The target is GH14654p, a protein from Brachycera: MSSSGIVLYGTDLSPCVRTVKLTLKVLNLDYEYKEVNLQAGEHLSEEYVKKNPQHTVPMLDDNGTFIWDSHAIAAYLVDKYAKSDELYPKDLAKRAIVNQRLFFDASVIYASIANVSRPFWINGVTEVPQEKLDAVHQGLKLLETFLGNSPYLAGDSLTLADLSTGPTVSAVPAAVDIDPATYPKVTAWLDRLNKLPYYKEINEAPAQSYVAFLRSKWTKLGDK

The starting design is an 88-residue minibinder: SAGERYRRLLRQAYARRLRYRQLYVDAAGDGERQEEILQAFIADLKQLLADEFPNADTEEDRRILARLKASADFMAFNLGDPPSEWQG

Folding the sequences together gives this model.
């Protein structure tokens, strides 16, 4: 029986939370899921901010060790609990490539989408400048290039790079269409991830709902 | 404080959402009634914000109001969704 001392704080709305849920699922770890109601502001409560001053989801409590940032959590879980190193290789060169892809996910893909959506959430902005859409496309072109070399983002098999970037890319349709003719490798990769028995269940519905909502709010999307 | 005001209003908006969600779900199969319930929820939220921000005179007030409006729009968009797994 797995530890009852693992608690995940989050919401399925967050692609970063879905990354941690996918990691826990692949590792077959039992955990308590404490839903954080972002719409009710629970992440802003004094109790939550005391544990995580950035007031973000996900946050992991592993028997009194509090960790936030989905990539840090995922790496911690694999290094501590995995029976093999497939998701996060111990080989330094392979591990460096996975890390490189994790930073690409955070600083390029996620950042480009956040730059589109955050002005709406913070200031009610519904007009998206073309330059922000161009940045999203630039990230997709790099992703297409990486997937030209291997069926998974960091090599021939599934790693944390896929479990983190897959959910992030599911948010991209809020800003731009992922055209299969333009991005055939990204399209094939997303299809491959959706065939994993746990991936579609955890990732698809909340991503689709979030995308549909944001798409309904744009009054101007680029130069169109 | 501004943070406490924002959190209080967010909780008040969400409490309304929970009540309207129940009415909305109970009206399953009656699309006209469900639409009436949705519009009543939207109107209730607009009134809540108007009562709190009658003039929105400061940049701080306008920023808080914009954030609350974005959240309120999302609450209305997914009114029929279960509050547990999806919202948490």

The binder meets the site mainly through two helices. Helix 1 lays Y6, R7, L10 and Y14 along target residues N37, Q39, A40 and L44. Helix 3 faces a largely hydrophobic surface that includes the target's L13, F120, W121, I122 and F213, with its positively charged K217 nearby. All structures and binding effects here are computed rather than measured, and may be mistaken.

Each candidate is made from the running best and compared with it. Mutated positions always belong to the binder.

## Candidate 1

A to L at position 70, with Q to M at position 87, lowers predicted affinity. Binder A70 sits against target F120 and W121, while binder Q87 has no consistent partner. The mutant cannot be placed reliably, so its contacts are unknown, but leucine may be too large for the space beside those rings.

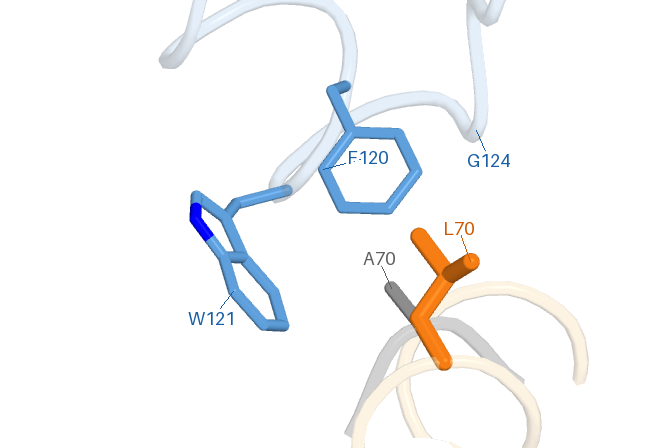
A to L at position 70, with the old side chain in gray, the new one in orange, and target F120, W121 and G124 in blue. These views use one predicted model apiece and draw its polar contacts as dashes; the discussion ignores those that don't recur across predictions.

## Candidate 2

P to E at position 82 is favored by the calculation and enters the running best. Neither side chain at this loop position keeps a contact with the target, so the contacts do not explain the gain.

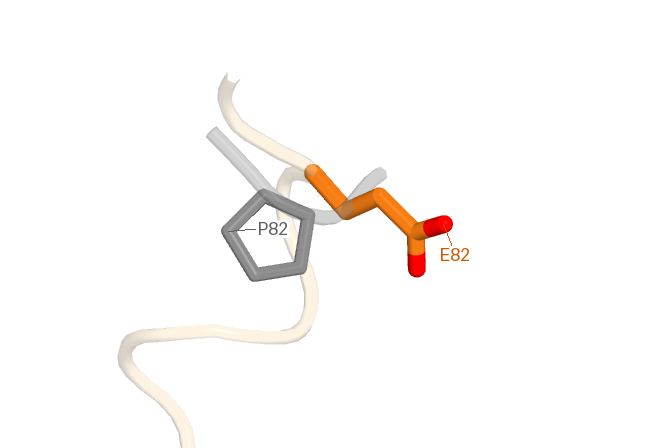
P to E at position 82, with no target residue close enough to draw.

## Candidate 3

A to P at position 70 is predicted to weaken binding greatly. Alanine's fit against target F120 and W121 gives way to an uncertain binding arrangement. Proline lacks the backbone hydrogen needed for helical hydrogen bonding, and probably distorts helix 3.

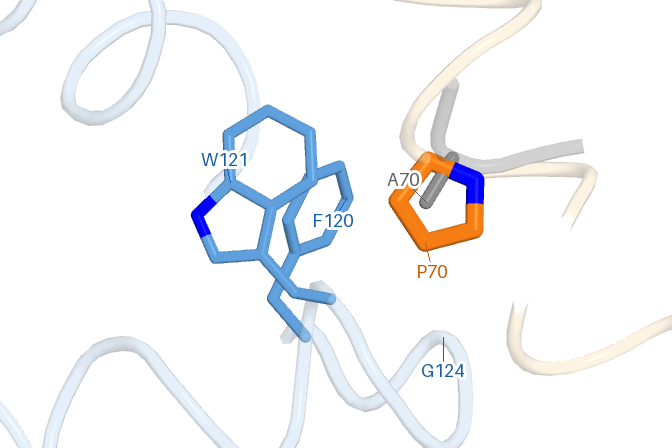
A to P at position 70, overlaid on the earlier pose beside target F120, W121 and G124.

## Candidate 4

With A to I at position 70 and Q to Y at position 87, predicted affinity is much lower. In the running best, binder Q87 now touches target D12, but the mutant has no dependable pose. Either mutation could be responsible, though all the replacements for A70 are consistent with a need for something small and helix-friendly.

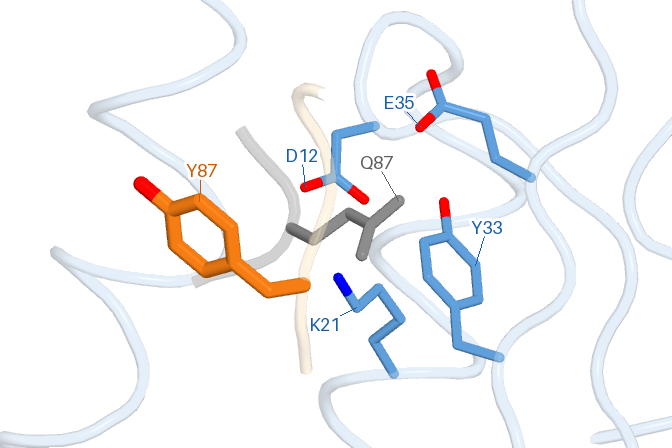
Q to Y at position 87, near target D12, K21, Y33 and E35.

## Candidate 5

F to H at position 74 is strongly disfavored by the calculation. The phenylalanine nestles among target L13, Q39, W121 and F213, whereas histidine yields no convincing complex. A smaller, more polar ring probably suits this mostly hydrophobic pocket poorly.

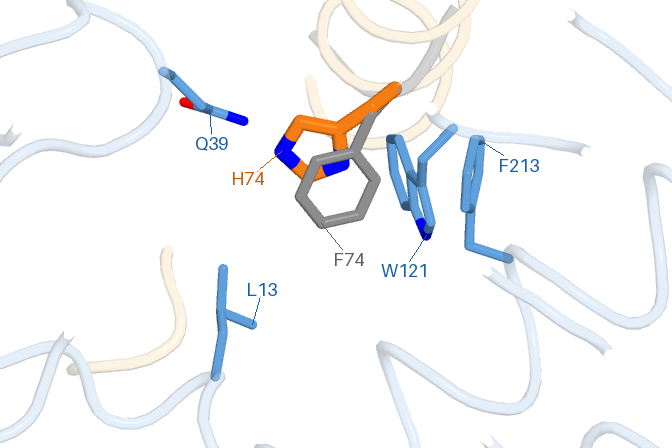
F to H at position 74, overlaid on the earlier pose among target L13, Q39, W121 and F213.

## Candidate 6

Combining R to Y at position 17 with M to G at position 75 sharply lowers predicted affinity. Binder R17 only grazes target Q39, while binder M75 rests against it, and the mutant's placement is unclear. Glycine removes that side chain and tends to destabilize helices, although the tyrosine may also contribute.

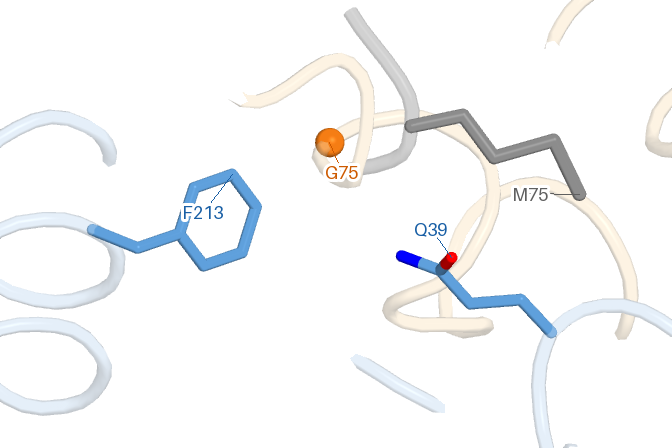
M to G at position 75, overlaid on the earlier pose near target Q39 and F213.

## Candidate 7

G to R at position 3 and R to Q at position 63 are together predicted to strengthen binding, and both are kept. The new R3 reaches target L44, where glycine had no stable contact. Position 63 brushes target I122 and N123 both before and after.

Elsewhere, binder R7 gains packing against target G41 and a hydrogen bond to its backbone, while binder L10 loses contact with target Q39. Better seating of helix 1 is a plausible explanation, but neither mutation is tested alone.

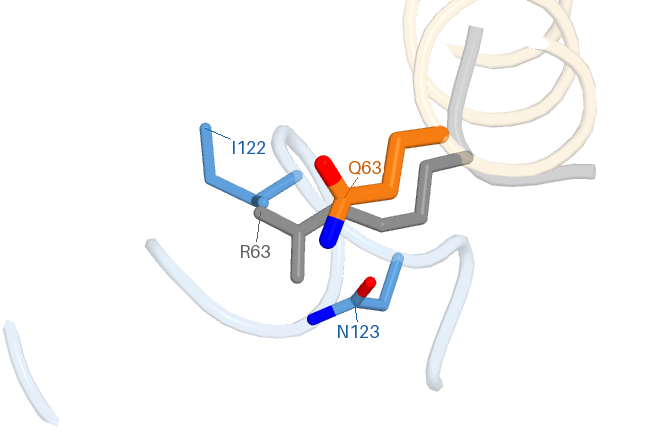
R to Q at position 63, beside target I122 and N123.

## Candidate 8

A to P at position 70, paired with S to Q at position 71, is heavily disfavored by the calculation. Binder A70 lies against target F120 and W121, and binder S71 skims the latter. No reliable pose emerges for the mutant. Proline is the likely cause, since it produces a large predicted loss on its own in candidate 3.

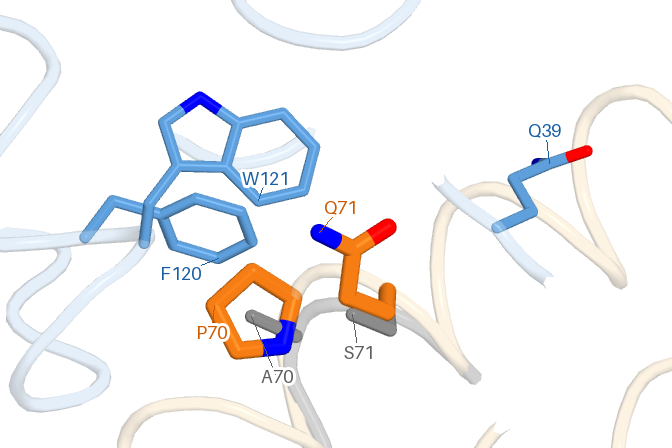
A to P at position 70 and S to Q at position 71, overlaid on the earlier pose near target Q39, F120 and W121.

## Candidate 9

After Y to Q at position 14 and Q to T at position 63, predicted affinity is lower. Binder Y14 hydrogen-bonds to target N37 and covers N37, Q39 and A40, but glutamine retains only the A40 contact. Position 63 keeps its marginal contacts, so the missing aromatic ring is the likelier explanation.

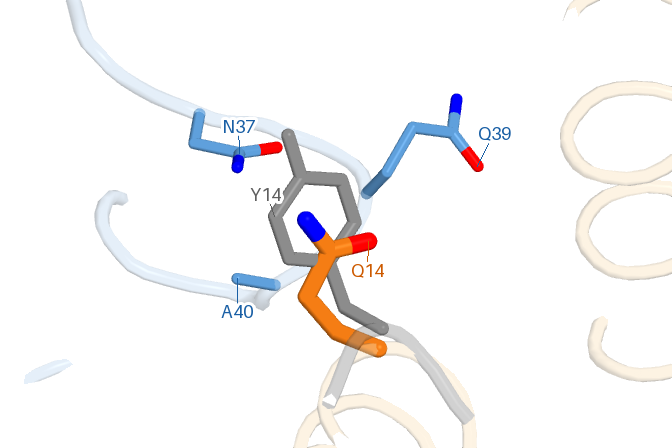
Y to Q at position 14, beside target N37, Q39 and A40.

## Candidate 10

A to E at position 15, with E to A at position 52, is predicted to weaken binding severely. Neither original residue steadily touches the target, and the mutant's pose is unresolved. The contacts offer no explanation, though an effect on the binder's own fold is possible.

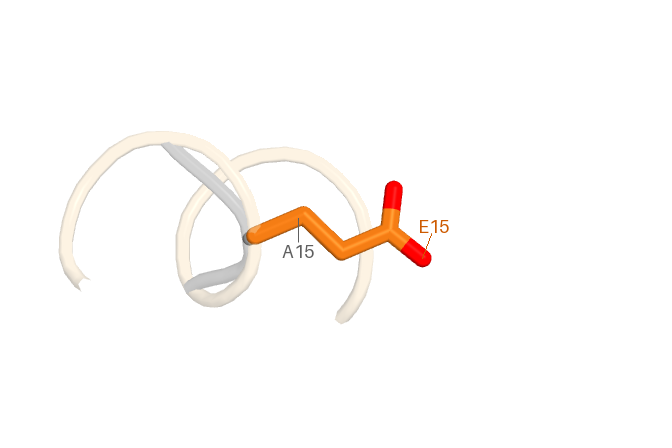
A to E at position 15, overlaid on the earlier pose with no target residue in drawing range.

## Candidate 11

R to I at position 3 and D to L at position 73 give far lower predicted affinity. Binder R3 leans on target L44, while binder D73 meets target F213 and forms a salt bridge with target K217. The new contacts cannot be assigned, but leucine cannot pair with a charge and isoleucine has less reach than arginine. Either difference could matter.

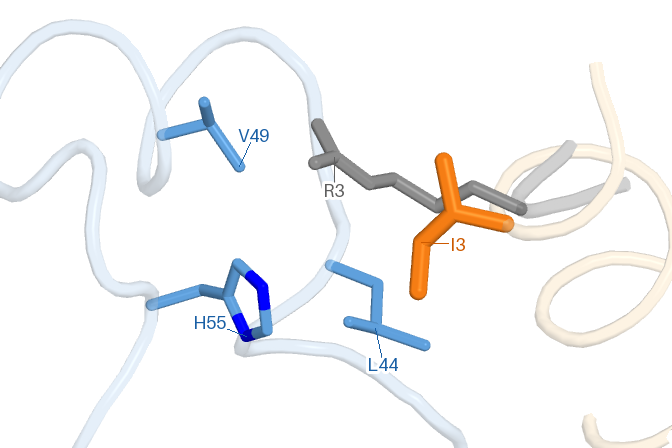
R to I at position 3, overlaid on the earlier pose near target L44, V49 and H55.

## Candidate 12

Q to E at position 22, with S to Q at position 71, raises predicted affinity, making this the running best. Position 22 has no regular target partner in either form. The longer glutamine at 71 settles against target W121, which serine hardly reaches, and this may account for the gain. Its presence here further implicates the proline in candidate 8.

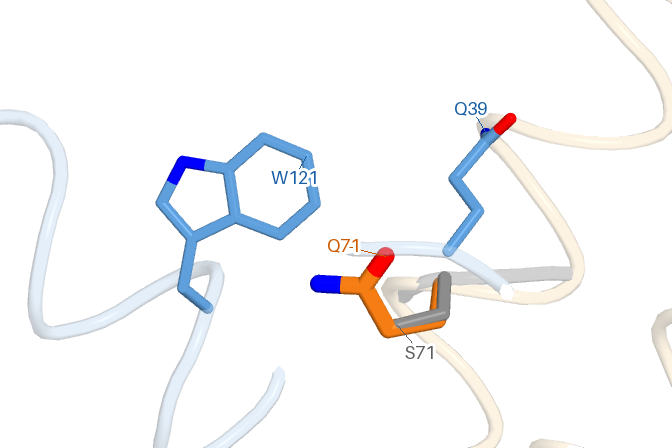
S to Q at position 71, beside target Q39 and W121.

## Candidate 13

Y to Q at position 14 and D to W at position 73 are strongly disfavored by the calculation. The modelled complex is too uncertain to interpret. The pair removes both the ring covering target N37, Q39 and A40 and the charge facing target K217, echoing candidates 9 and 11 without isolating either effect.

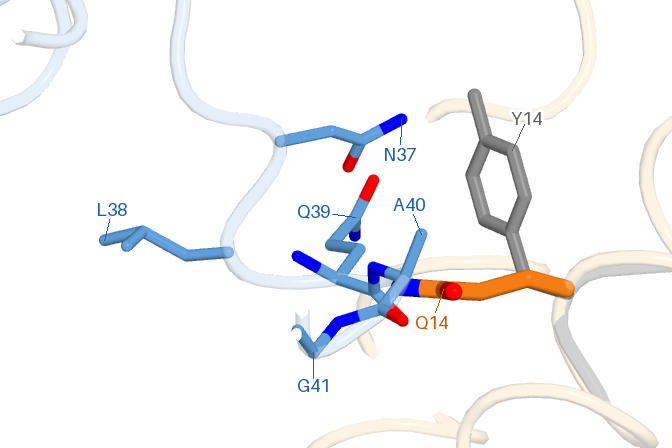
Y to Q at position 14, overlaid on the earlier pose along target residues N37 to G41.

## Candidate 14

With A to Q at position 13 and M to I at position 75, predicted affinity is higher, and both mutations carry forward. Binder position 13 makes no lasting target contact before or after. Isoleucine touches target Q39 as methionine does, and binder Y14 loses its hydrogen bond to target N37. These contacts leave the gain unexplained, but suggest that the hydrogen bond is dispensable.

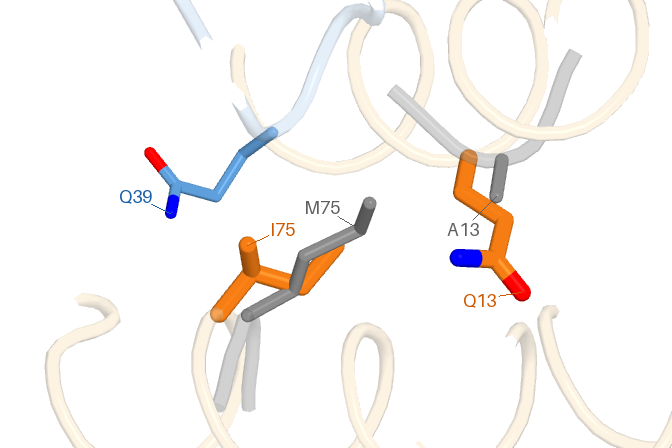
M to I at position 75 and A to Q at position 13, with target Q39.

## Candidate 15

R to W at position 67, alongside F to M at position 74, is predicted to weaken binding greatly. Binder R67 lies against target I122, binder F74 occupies the hydrophobic pocket, and the mutant finds no clear pose. Methionine is hydrophobic but lacks a flat ring, so the pocket may select for shape too, although the bulky tryptophan could share the blame.

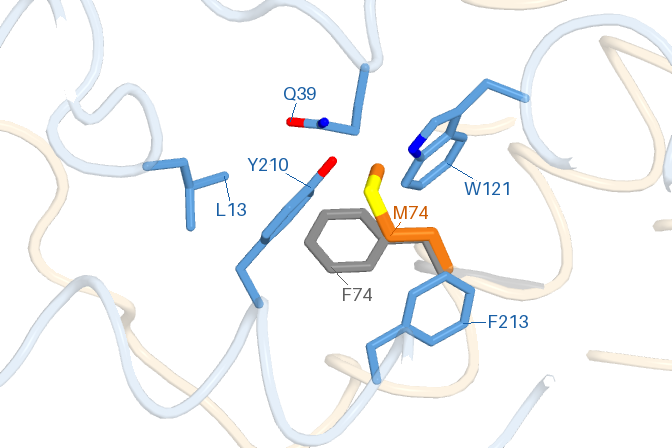
F to M at position 74, overlaid on the earlier pose among target L13, Q39, W121, Y210 and F213.

## Candidate 16

D to E at position 73 and I to V at position 75 leave predicted affinity about the same, and neither is adopted. Glutamate preserves the salt bridge to target K217 and the contact with target F213, and valine still meets target Q39. Binder N78 gains a hydrogen bond to target S209, with no evident net benefit. Both positions appear to tolerate similar chemistry.

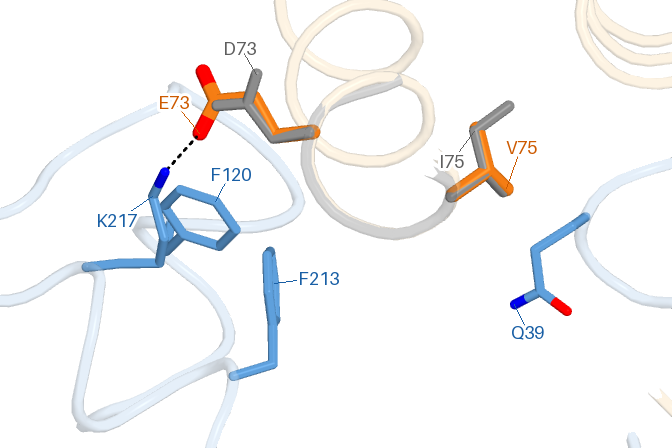
D to E at position 73 and I to V at position 75, with target Q39, F120, F213 and K217.

## Candidate 17

R to H at position 3, with S to E at position 84, makes predicted affinity much lower. Binder R3 contacts target L44 and binder S84 lightly touches target E35, but the mutant cannot be positioned with confidence. Histidine may fall short of L44, or the new glutamate may repel E35.

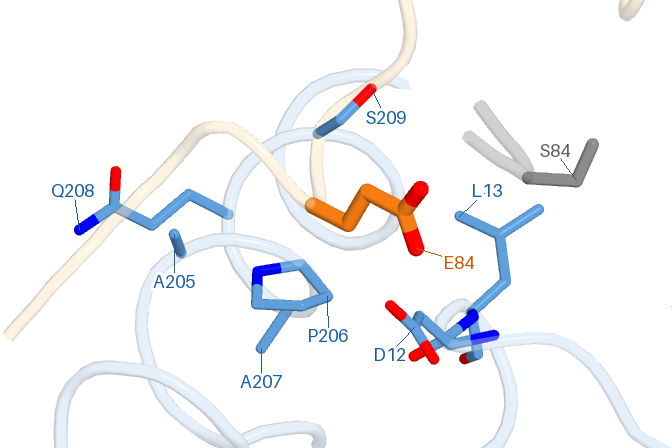
S to E at position 84, overlaid on the earlier pose near target D12, L13 and A205 to S209.

## What the predictions favor

Candidate 14 is the overall best, with a confidently modelled interface and far higher predicted affinity than the start. It carries the new residues R3, Q13, E22, Q63, Q71, I75 and E82.

Its sequence is: SARERYRRLLRQQYARRLRYRELYVDAAGDGERQEEILQAFIADLKQLLADEFPNADTEEDRQILARLKAQADFIAFNLGDEPSEWQG

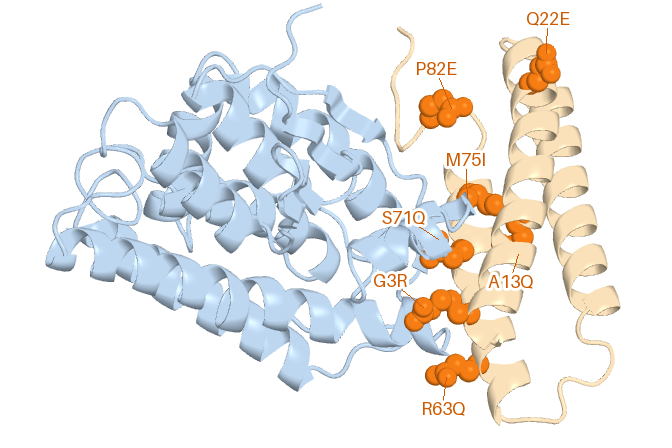
The final complex, with the target in pale blue, the binder in pale orange, and side chains that differ from the start as orange spheres.

On binder helix 3, the predictions favor a small alanine at 70 against target F120 and W121, and phenylalanine at 74 in the neighboring pocket. Paired mutations give less direct support for glutamine at 71 beside target W121, an acidic residue at 73 facing target K217, and a branched hydrophobic residue at 75 against target Q39. On helix 1, they point to a long arginine at 3 reaching target L44, and a tyrosine at 14 covering target N37, Q39 and A40.

The clearest things to avoid are proline at 70 and histidine at 74. The predictions also caution against enlarging position 70, removing the charge at 73, placing glycine at 75, or giving up the ring at 14 or 74.